# Designing a minibinder for a Corynebacterium DUF306 protein

The target is a DUF306 domain-containing protein from Corynebacterium.

Target sequence: MARALYALATAAALTLSACGAKEDIWQVTAVYTDPSVPGDLPADAHGSANFSLSGSTVHGTTPCALVTAQVTLEDEQVSIDSVDMRPRSGVDCTGGRLHTHEQLASLLEPGLLFDVNVHPNSRLSLVKVDPDVVDTPIITLRKL

Starting binder sequence: PPSREFRVFVRDLRRIARRLGREERRRFRRDVHALLGRRLTSDERDYLRRRFNASDYDILFDQ

Computed backbone of the complex, before any changes:
């Protein structure tokens, strides 16, 4: 009797934790598109590009846009199936924000494929798959 | 940034490594060291870390 109640309470707590856990939010820390330019985000764009994954749907923001994307994850790769971008109202889409937005918009397009590289300290790199290109673009992210 | 020669080497290295299993990658480490013939710089290590997951980086490049 007490053992069965303990087991039910433990299972319920685990179930609630799993169901109540918010999907991780990944903040873009750098975008590498030109090997001669540092990839770190400009100061005015810092913290303004974030993404989460729920099932096969990515929700997020660039400095200038709201993003919803359908993706396929397989074999440590993510491919983009479709993308919807809508302008963010009330934001100043200029300078470093515009620059970072344009970089990300160019990498958030249907048909693109990325290697997902996991790193220590809750970090990811998304490396565009383009086998013949030397400096294929990279997005780096950190879990919030 | 690392030299273009190094960056081309890394592209080619990634193409080869993607086709190898874990044990083959360990043997490939010897070829990588032989082709480099020198220690990696800090910039070269950072460039590699962005392009390989932590496990593959450790297998192929960890000294």
């Amino acid at each position: 009797m007490a053992r069965a109640l303990y087991a039910l309470a433990t299972a319920a707590a685990l179930t609630l934790s799993a169901c109540g856990a918010k999907e991780d939010i990944w903040q873009v820390t750098a975008v590498y598109t030109d090997p001669s330019v540092p990839g770190d985000l400009p100061a005015d764009a810092h913290g303004s590009a974030n993404f989460s994954l729920s099932g096969s749907t990515v929700h997020g923001t660039t400095p200038c846009a709201l993003v919803t994307a359908q993706v396929t994850l397989e074999d440590e790769q993510v491919s983009i199936d479709s993308v919807d971008m809508r302008p963010r109202s009330g934001v100043d889409c200029t300078g470093g924000r515009l620059h970072t937005h344009e970089q990300l918009a160019s990498l958030l397009e249907p048909g693109l494929l990325f290697d997902v590289n996991v790193h220590p300290n809750s970090r990811l790199s998304l490396v565009k798959v383009d086998p013949d290109v030397v400096d294929t673009p990279i997005i780096t992210l950190r879990k919030l | 940034p690392p030299s273009r020669e190094f960056r081309v080497f890394v592209r080619d290295l990634r193409r080869i490594a993607r086709r190898l299993g874990r044990e083959e990658r360990r043997r490939f480490r010897r070829d990588v060291h032989a082709l480099l013939g020198r220690r990696l710089t800090s910039d070269e290590r950072d460039y590699l870390r962005r392009r390989f997951n932590a496990s593959d980086y450790d297998i192929l490049f960890d000294q």

Nothing here is measured in a lab: the structures are predicted, and each outcome is judged by a computed score for the interface.

## Trial 1: arginine 14 to glutamate

With the starting design as the reference, what does reversing the charge at binder position 14 do?

Prediction: The design ranks far lower. Arg14, in helix 1, forms a salt bridge with target Asp115, whereas the glutamate variant cannot be placed reliably on the target. Repulsion between the two acids is a plausible cause.

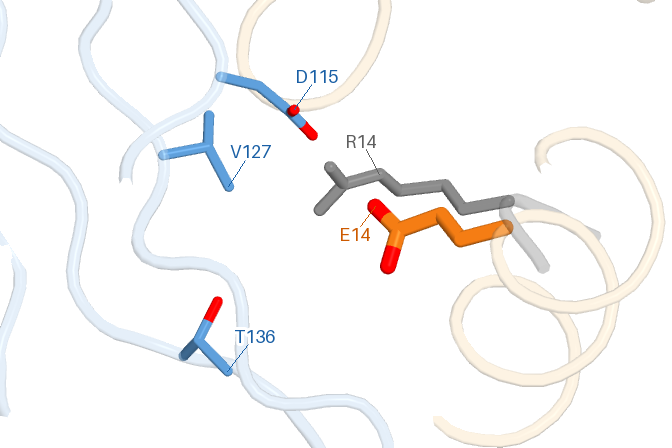
Arginine 14 to glutamate near target Asp115 and Val127, with the old side chain gray, the new one orange and target residues blue. The close-ups each come from a single predicted structure, whose polar contacts are dashed; only those that persist from model to model count as bonds in the text.

## Trial 2: arginine 51 to asparagine

What follows from a shorter, neutral side chain at this position in binder helix 3?

Prediction: The modelled interface deteriorates sharply. Asn51 keeps the backbone hydrogen bond to target Asn117 but loses arginine's packing against target Ile138, which binder Arg50 takes up. Binder Arg11 also stops packing against target Asp132. Arginine's reach or charge probably matters here.

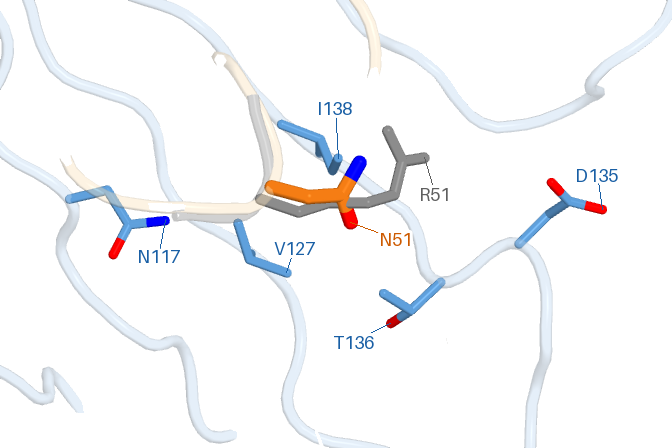
Arginine 51 to asparagine, with target Asn117, Asp135 and Ile138.

## Trial 3: tyrosine 47 to glutamine

How does a flexible amide compare with an aromatic ring in helix 3?

Prediction: It is far inferior by the score. Binder Tyr47 hydrogen-bonds to target Asp135, and with glutamine no dependable binding arrangement emerges. Both can donate hydrogen bonds, but tyrosine's rigid ring may position its donor better.

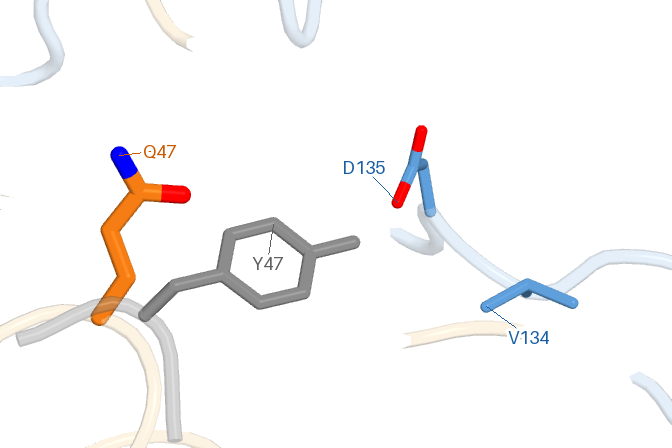
Tyrosine 47 to glutamine, beside target Val134 and Asp135.

## Trial 4: arginine 7 to histidine, arginine 15 to histidine, arginine 50 to tyrosine

What happens when three binder arginines become aromatic residues?

Prediction: Predicted affinity is far lower. In the reference, Arg7 forms a salt bridge with target Asp135, Arg15 rests against target Pro131, and Arg50 packs against and hydrogen-bonds to target Tyr32. The variant's placement is uncertain, and no single change can be blamed.

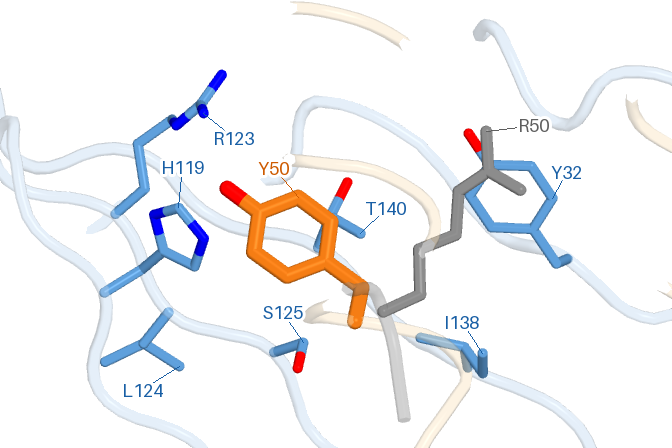
Arginine 50 to tyrosine, with target Tyr32, Ser125 and Ile138.

## Trial 5: arginine 11 to lysine

How do two positively charged side chains compare at this helix 1 position?

Prediction: Lysine ranks lower. Binder Arg11 lies along target loop residues Asp132, Val133 and Val134, hydrogen-bonding to the Asp132 backbone. Lys11 bonds to the target's Pro131 backbone instead and packs only against Val134. Arginine's broad, flat tip seems to fit this loop better.

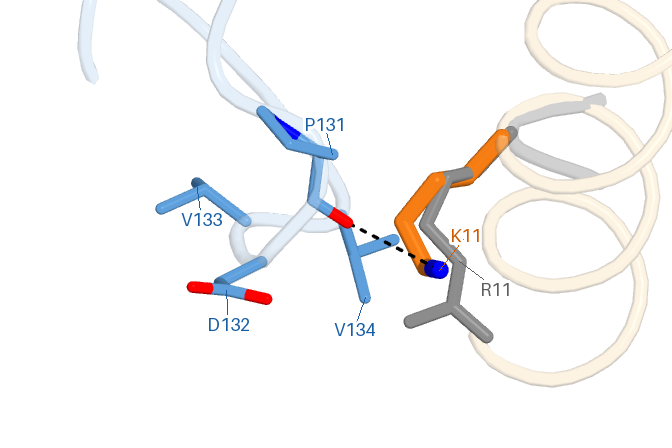
Arginine 11 to lysine, beside target residues Pro131 through Val134.

## Trial 6: asparagine 53 to aspartate

What does a negative charge do in the binder loop after helix 3?

Prediction: The ranking is about the same. Asp53 packs against target Asn117 just as asparagine does, and its closeness to the negative target Glu76 carries no evident net cost. The starting design remains the reference.

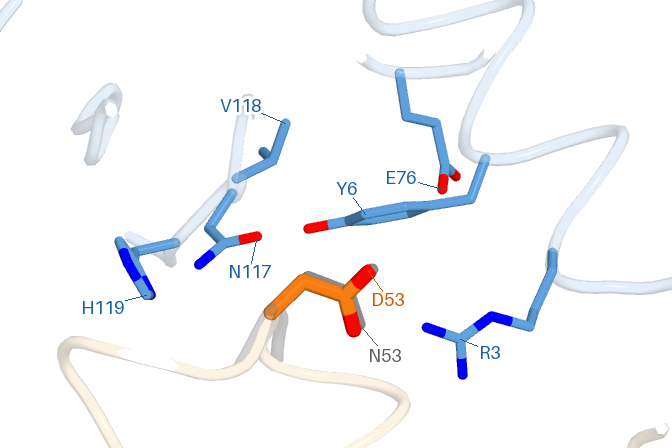
Asparagine 53 to aspartate, near target Glu76 and Asn117.

## Trial 7: arginine 50 to leucine

How does the design respond to a hydrophobic residue here in helix 3?

Prediction: The modelled interface improves, and this design becomes the reference. Binder Leu50 gives up arginine's hydrogen bond to target Tyr32 but packs against both that ring and target Ile138, while its backbone hydrogen-bonds to target Asn117 and Ser125. Binder Arg15 also gains a bond to the target's Pro131 backbone. A compact nonpolar side chain may let the helix settle against the target's strands.

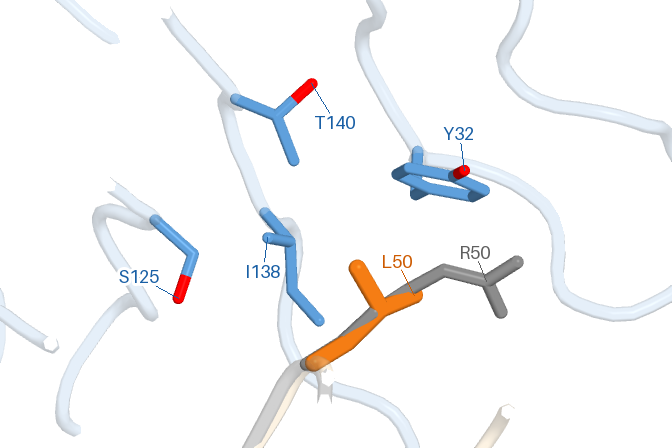
Arginine 50 to leucine, with target Tyr32, Ser125 and Ile138.

## Trial 8: arginine 11 to histidine, leucine 20 to aspartate, phenylalanine 52 to tyrosine

What comes of changing helix 1 and two binder loops together?

Prediction: The design ranks far lower. His11 hydrogen-bonds to the target backbone at Pro131 and Val133 rather than Asp132, and keeps only the Val134 packing. Binder Arg14 loses its packing on target Val127, and binder Arg15 its bonds to the target loop, although binder Arg51 gains a salt bridge to target Asp135. Position 20 still has no lasting contact and position 52 only grazes the target, so histidine is the likeliest cause, though unproven.

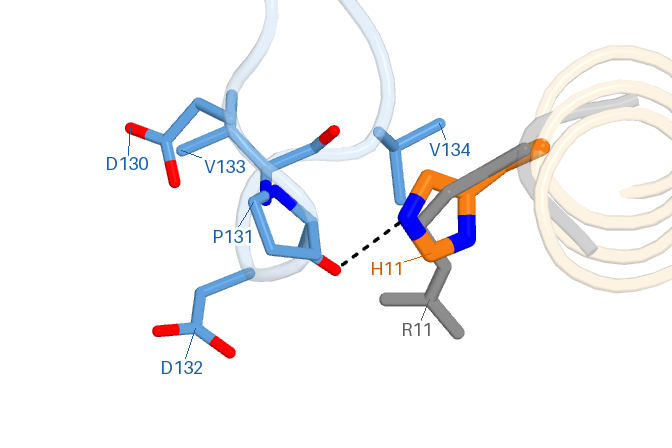
Arginine 11 to histidine, beside target residues Asp130 through Val134.

## Trial 9: arginine 7 to leucine, arginine 11 to asparagine, alanine 54 to leucine

What if helix 1 carries less charge and helix 4 more bulk?

Prediction: Predicted affinity is much lower, and the model finds no convincing complex. In the reference, Arg7 pairs with target Asp135, Arg11 lines the same target loop, and Ala54 bonds backbone to backbone with target Val118. The three effects cannot be separated.

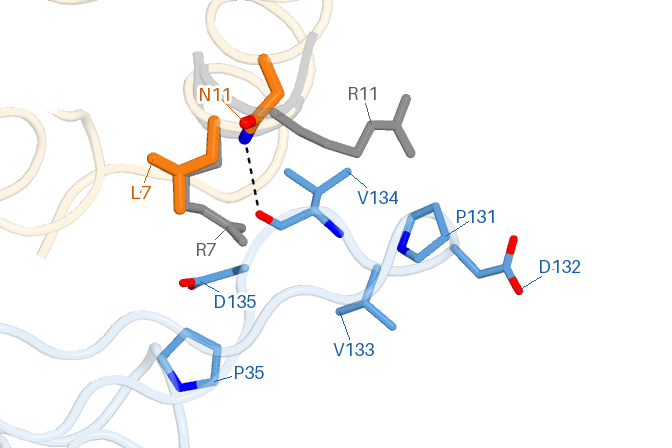
Arginine 11 to asparagine and arginine 7 to leucine, with target residues Pro131 through Asp135.

## Trial 10: leucine 50 to arginine, asparagine 53 to glycine, serine 55 to aspartate

How does binder Arg50 fare alongside two nearby changes?

Prediction: The combination is far inferior by the score. Arg50 keeps leucine's contacts with target Tyr32 and Ser125 but loses those with Ile138 and Asn117. Gly53 now only brushes target Asn117, position 55 has no stable contact either way, and binder Arg18 gains packing on target Val129. Undoing trial 7 probably explains part of the drop.

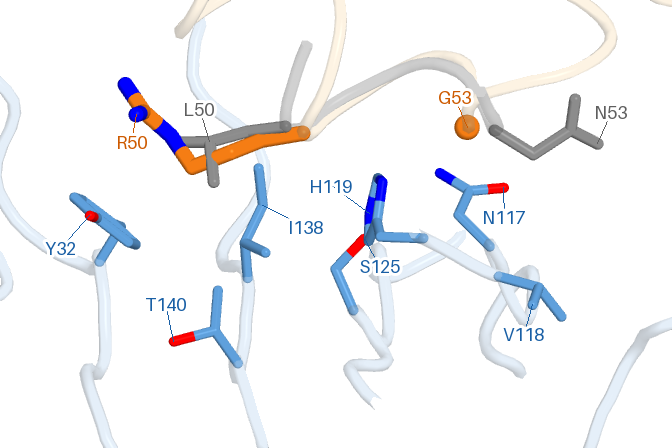
Leucine 50 to arginine and asparagine 53 to glycine, with target Tyr32, Asn117 and Ile138.

## Trial 11: arginine 15 to tyrosine

What does an aromatic ring do at this helix 1 position?

Prediction: The ranking hardly moves, and the reference stays. Tyr15 loses arginine's hydrogen bond to the target's Pro131 backbone and its salt bridge with target Asp132, while binder Arg11 lets go of target Asp132 and Val133. The contacts do not explain why this is tolerated.

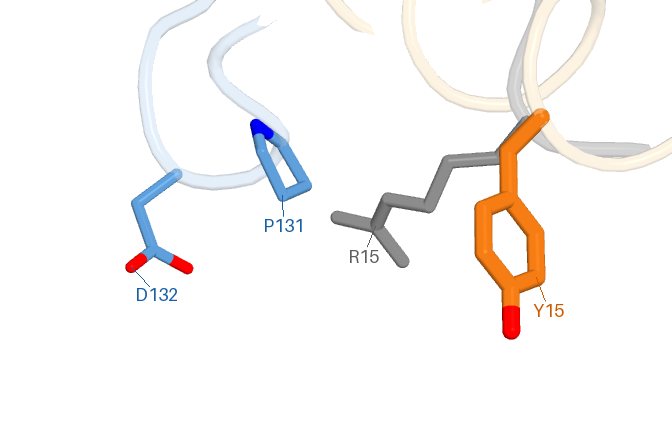
Arginine 15 to tyrosine, near target Pro131 and Asp132.

## Trial 12: glycine 21 to aspartate

What if the binder loop after helix 1 gains an acidic side chain?

Prediction: Predicted affinity is essentially unchanged. Neither residue contacts the target consistently, which probably explains the indifference. The reference keeps Gly21.

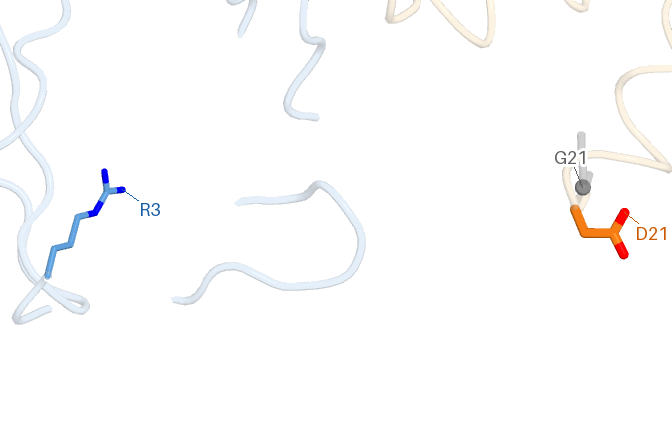
Glycine 21 to aspartate, with target Arg3.

## Trial 13: leucine 50 to glutamate

How does an acid compare with leucine at binder position 50?

Prediction: The modelled interface deteriorates. Glu50 gains a salt bridge with target Arg123 and still hydrogen-bonds to target Asn117 and Ser125, while binder Asn53 gains a bond to target Glu76. Packing against target Tyr32 and Ile138 disappears, however, and the added polar contacts apparently cannot replace it.

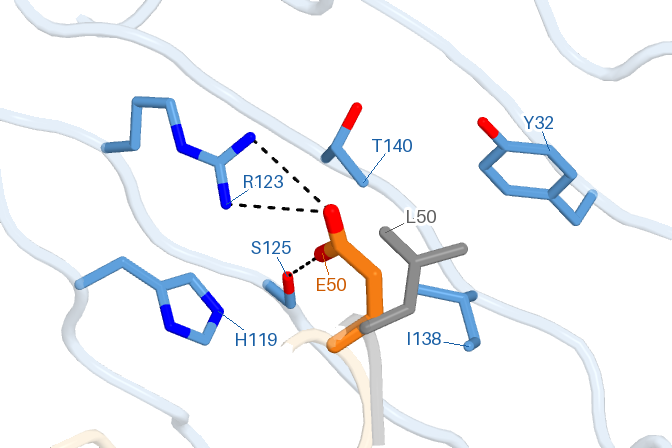
Leucine 50 to glutamate, with target Tyr32, Arg123 and Ile138.

## Trial 14: leucine 50 to proline

What does proline do at the same place in helix 3?

Prediction: It ranks about level with the reference, which keeps Leu50. Pro50 loses the target Tyr32 contact but retains packing on target Ile138 and backbone bonds to Asn117 and Ser125. Binder Phe52 gains a backbone bond to target His119, while binder Arg15 loses its bond to target Pro131. Proline often disrupts helices, but its nonpolar ring seems to suit this patch.

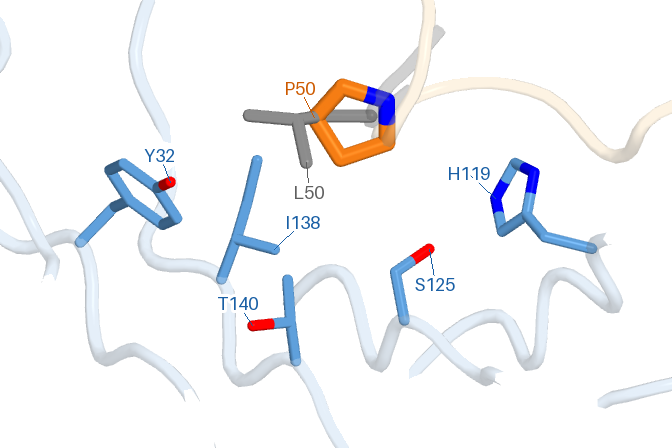
Leucine 50 to proline, with target Tyr32, Ser125 and Ile138.

## Trial 15: asparagine 53 to serine

What follows from a smaller polar residue in the loop after helix 3?

Prediction: Serine is superior by the score and joins Leu50 in the reference. Ser53 keeps the packing against target Asn117 and adds a backbone hydrogen bond to it, as binder Leu50 loses its own. Binder Arg51 gains a salt bridge with target Asp135, while binder Val8 leaves target Val134. The smaller side chain may let the loop sit more favorably.

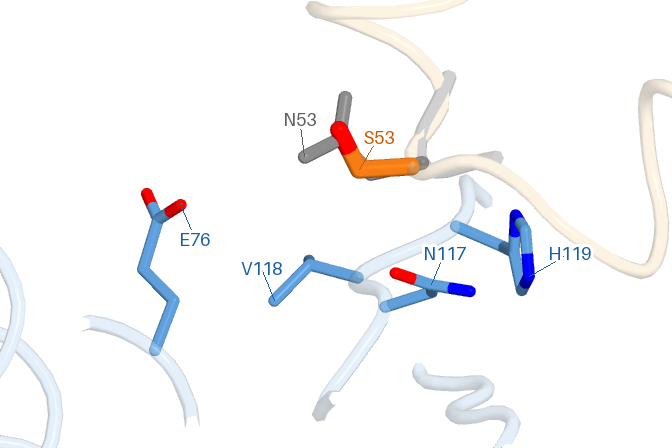
Asparagine 53 to serine, near target Glu76, Asn117 and His119.

## Trial 16: arginine 7 to glutamine

What happens when this helix 1 residue is polar but uncharged?

Prediction: Predicted affinity is lower. Gln7 loses the salt bridge with target Asp135 and scarcely reaches the target, and binder Arg11 loses its hold on target Asp132. New contacts from binder Arg4 and Val8 to target Val134, and from binder Arg49 to target His119, apparently do not compensate.

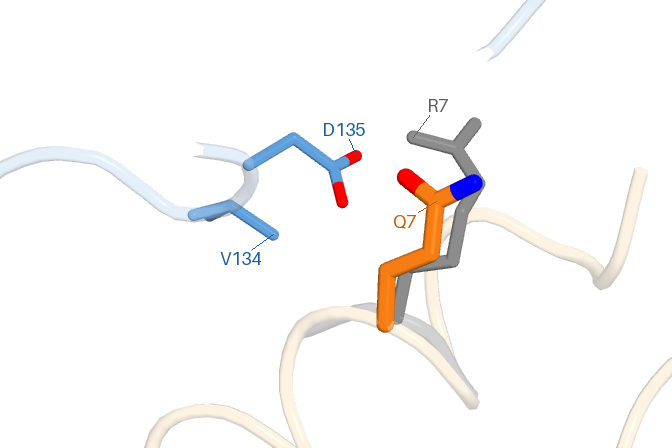
Arginine 7 to glutamine, beside target Val134 and Asp135.

## Trial 17: arginine 4 to tyrosine, arginine 18 to lysine, arginine 49 to leucine

What comes of replacing these three arginines across helices 1 and 3?

Prediction: The design ranks higher and becomes the reference. Tyr4 packs against target Val134, where arginine has no lasting contact. Lys18 keeps the salt bridge with target Asp115 but loses packing on target Val129. Leu49 turns a glancing contact with target His119 into packing and a backbone hydrogen bond. Binder Phe52 and Ala54 also gain contacts with that histidine, and binder Leu50 regains its bond to target Asn117. The added packing may help, but no change can be credited alone.

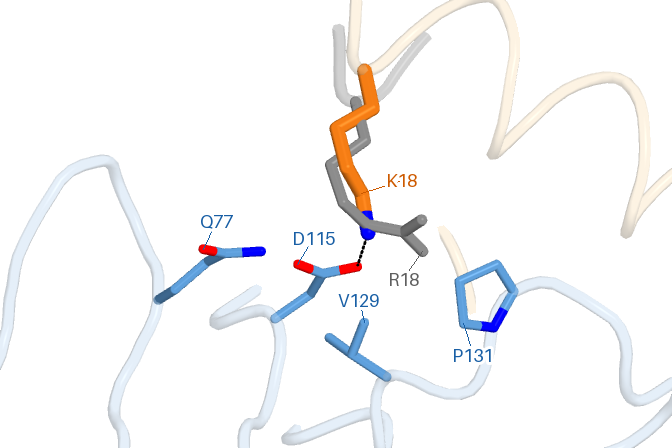
Arginine 18 to lysine, with target Asp115 and Val129.

## The resulting design

The best design comes from trial 17 and ranks far higher than the start. It carries Tyr4, Lys18, Leu49, Leu50 and Ser53.

Final binder sequence: PPSYEFRVFVRDLRRIAKRLGREERRRFRRDVHALLGRRLTSDERDYLLLRFSASDYDILFDQ

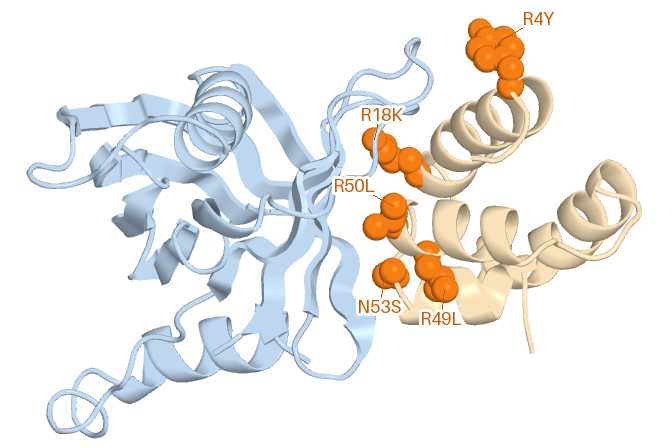
The final complex, with the target pale blue, the binder pale orange and side chains that differ from the start as orange spheres.

## What does this target want from a binder?

Around the target's acidic residues and its Pro131 to Asp135 loop, the predictions favor arginines on helix 1: Arg7 for target Asp135, Arg14 for target Asp115, and Arg11 along the loop, where even lysine falls short. On helix 3 they favor Tyr47 and Arg51, both reaching target Asp135.

Against the target's strands, they favor nonpolar leucine or proline at binder position 50 and a small serine at 53, in a stretch whose backbone bonds to target Asn117, Val118, His119 and Ser125. Binder Tyr4, Lys18 and Leu49 are supported only as a set, while positions 15 and 21 tolerate the changes tried.

The predictions disfavor glutamate at binder position 14 or 50, and neutral amides in place of Arg7, Tyr47 or Arg51.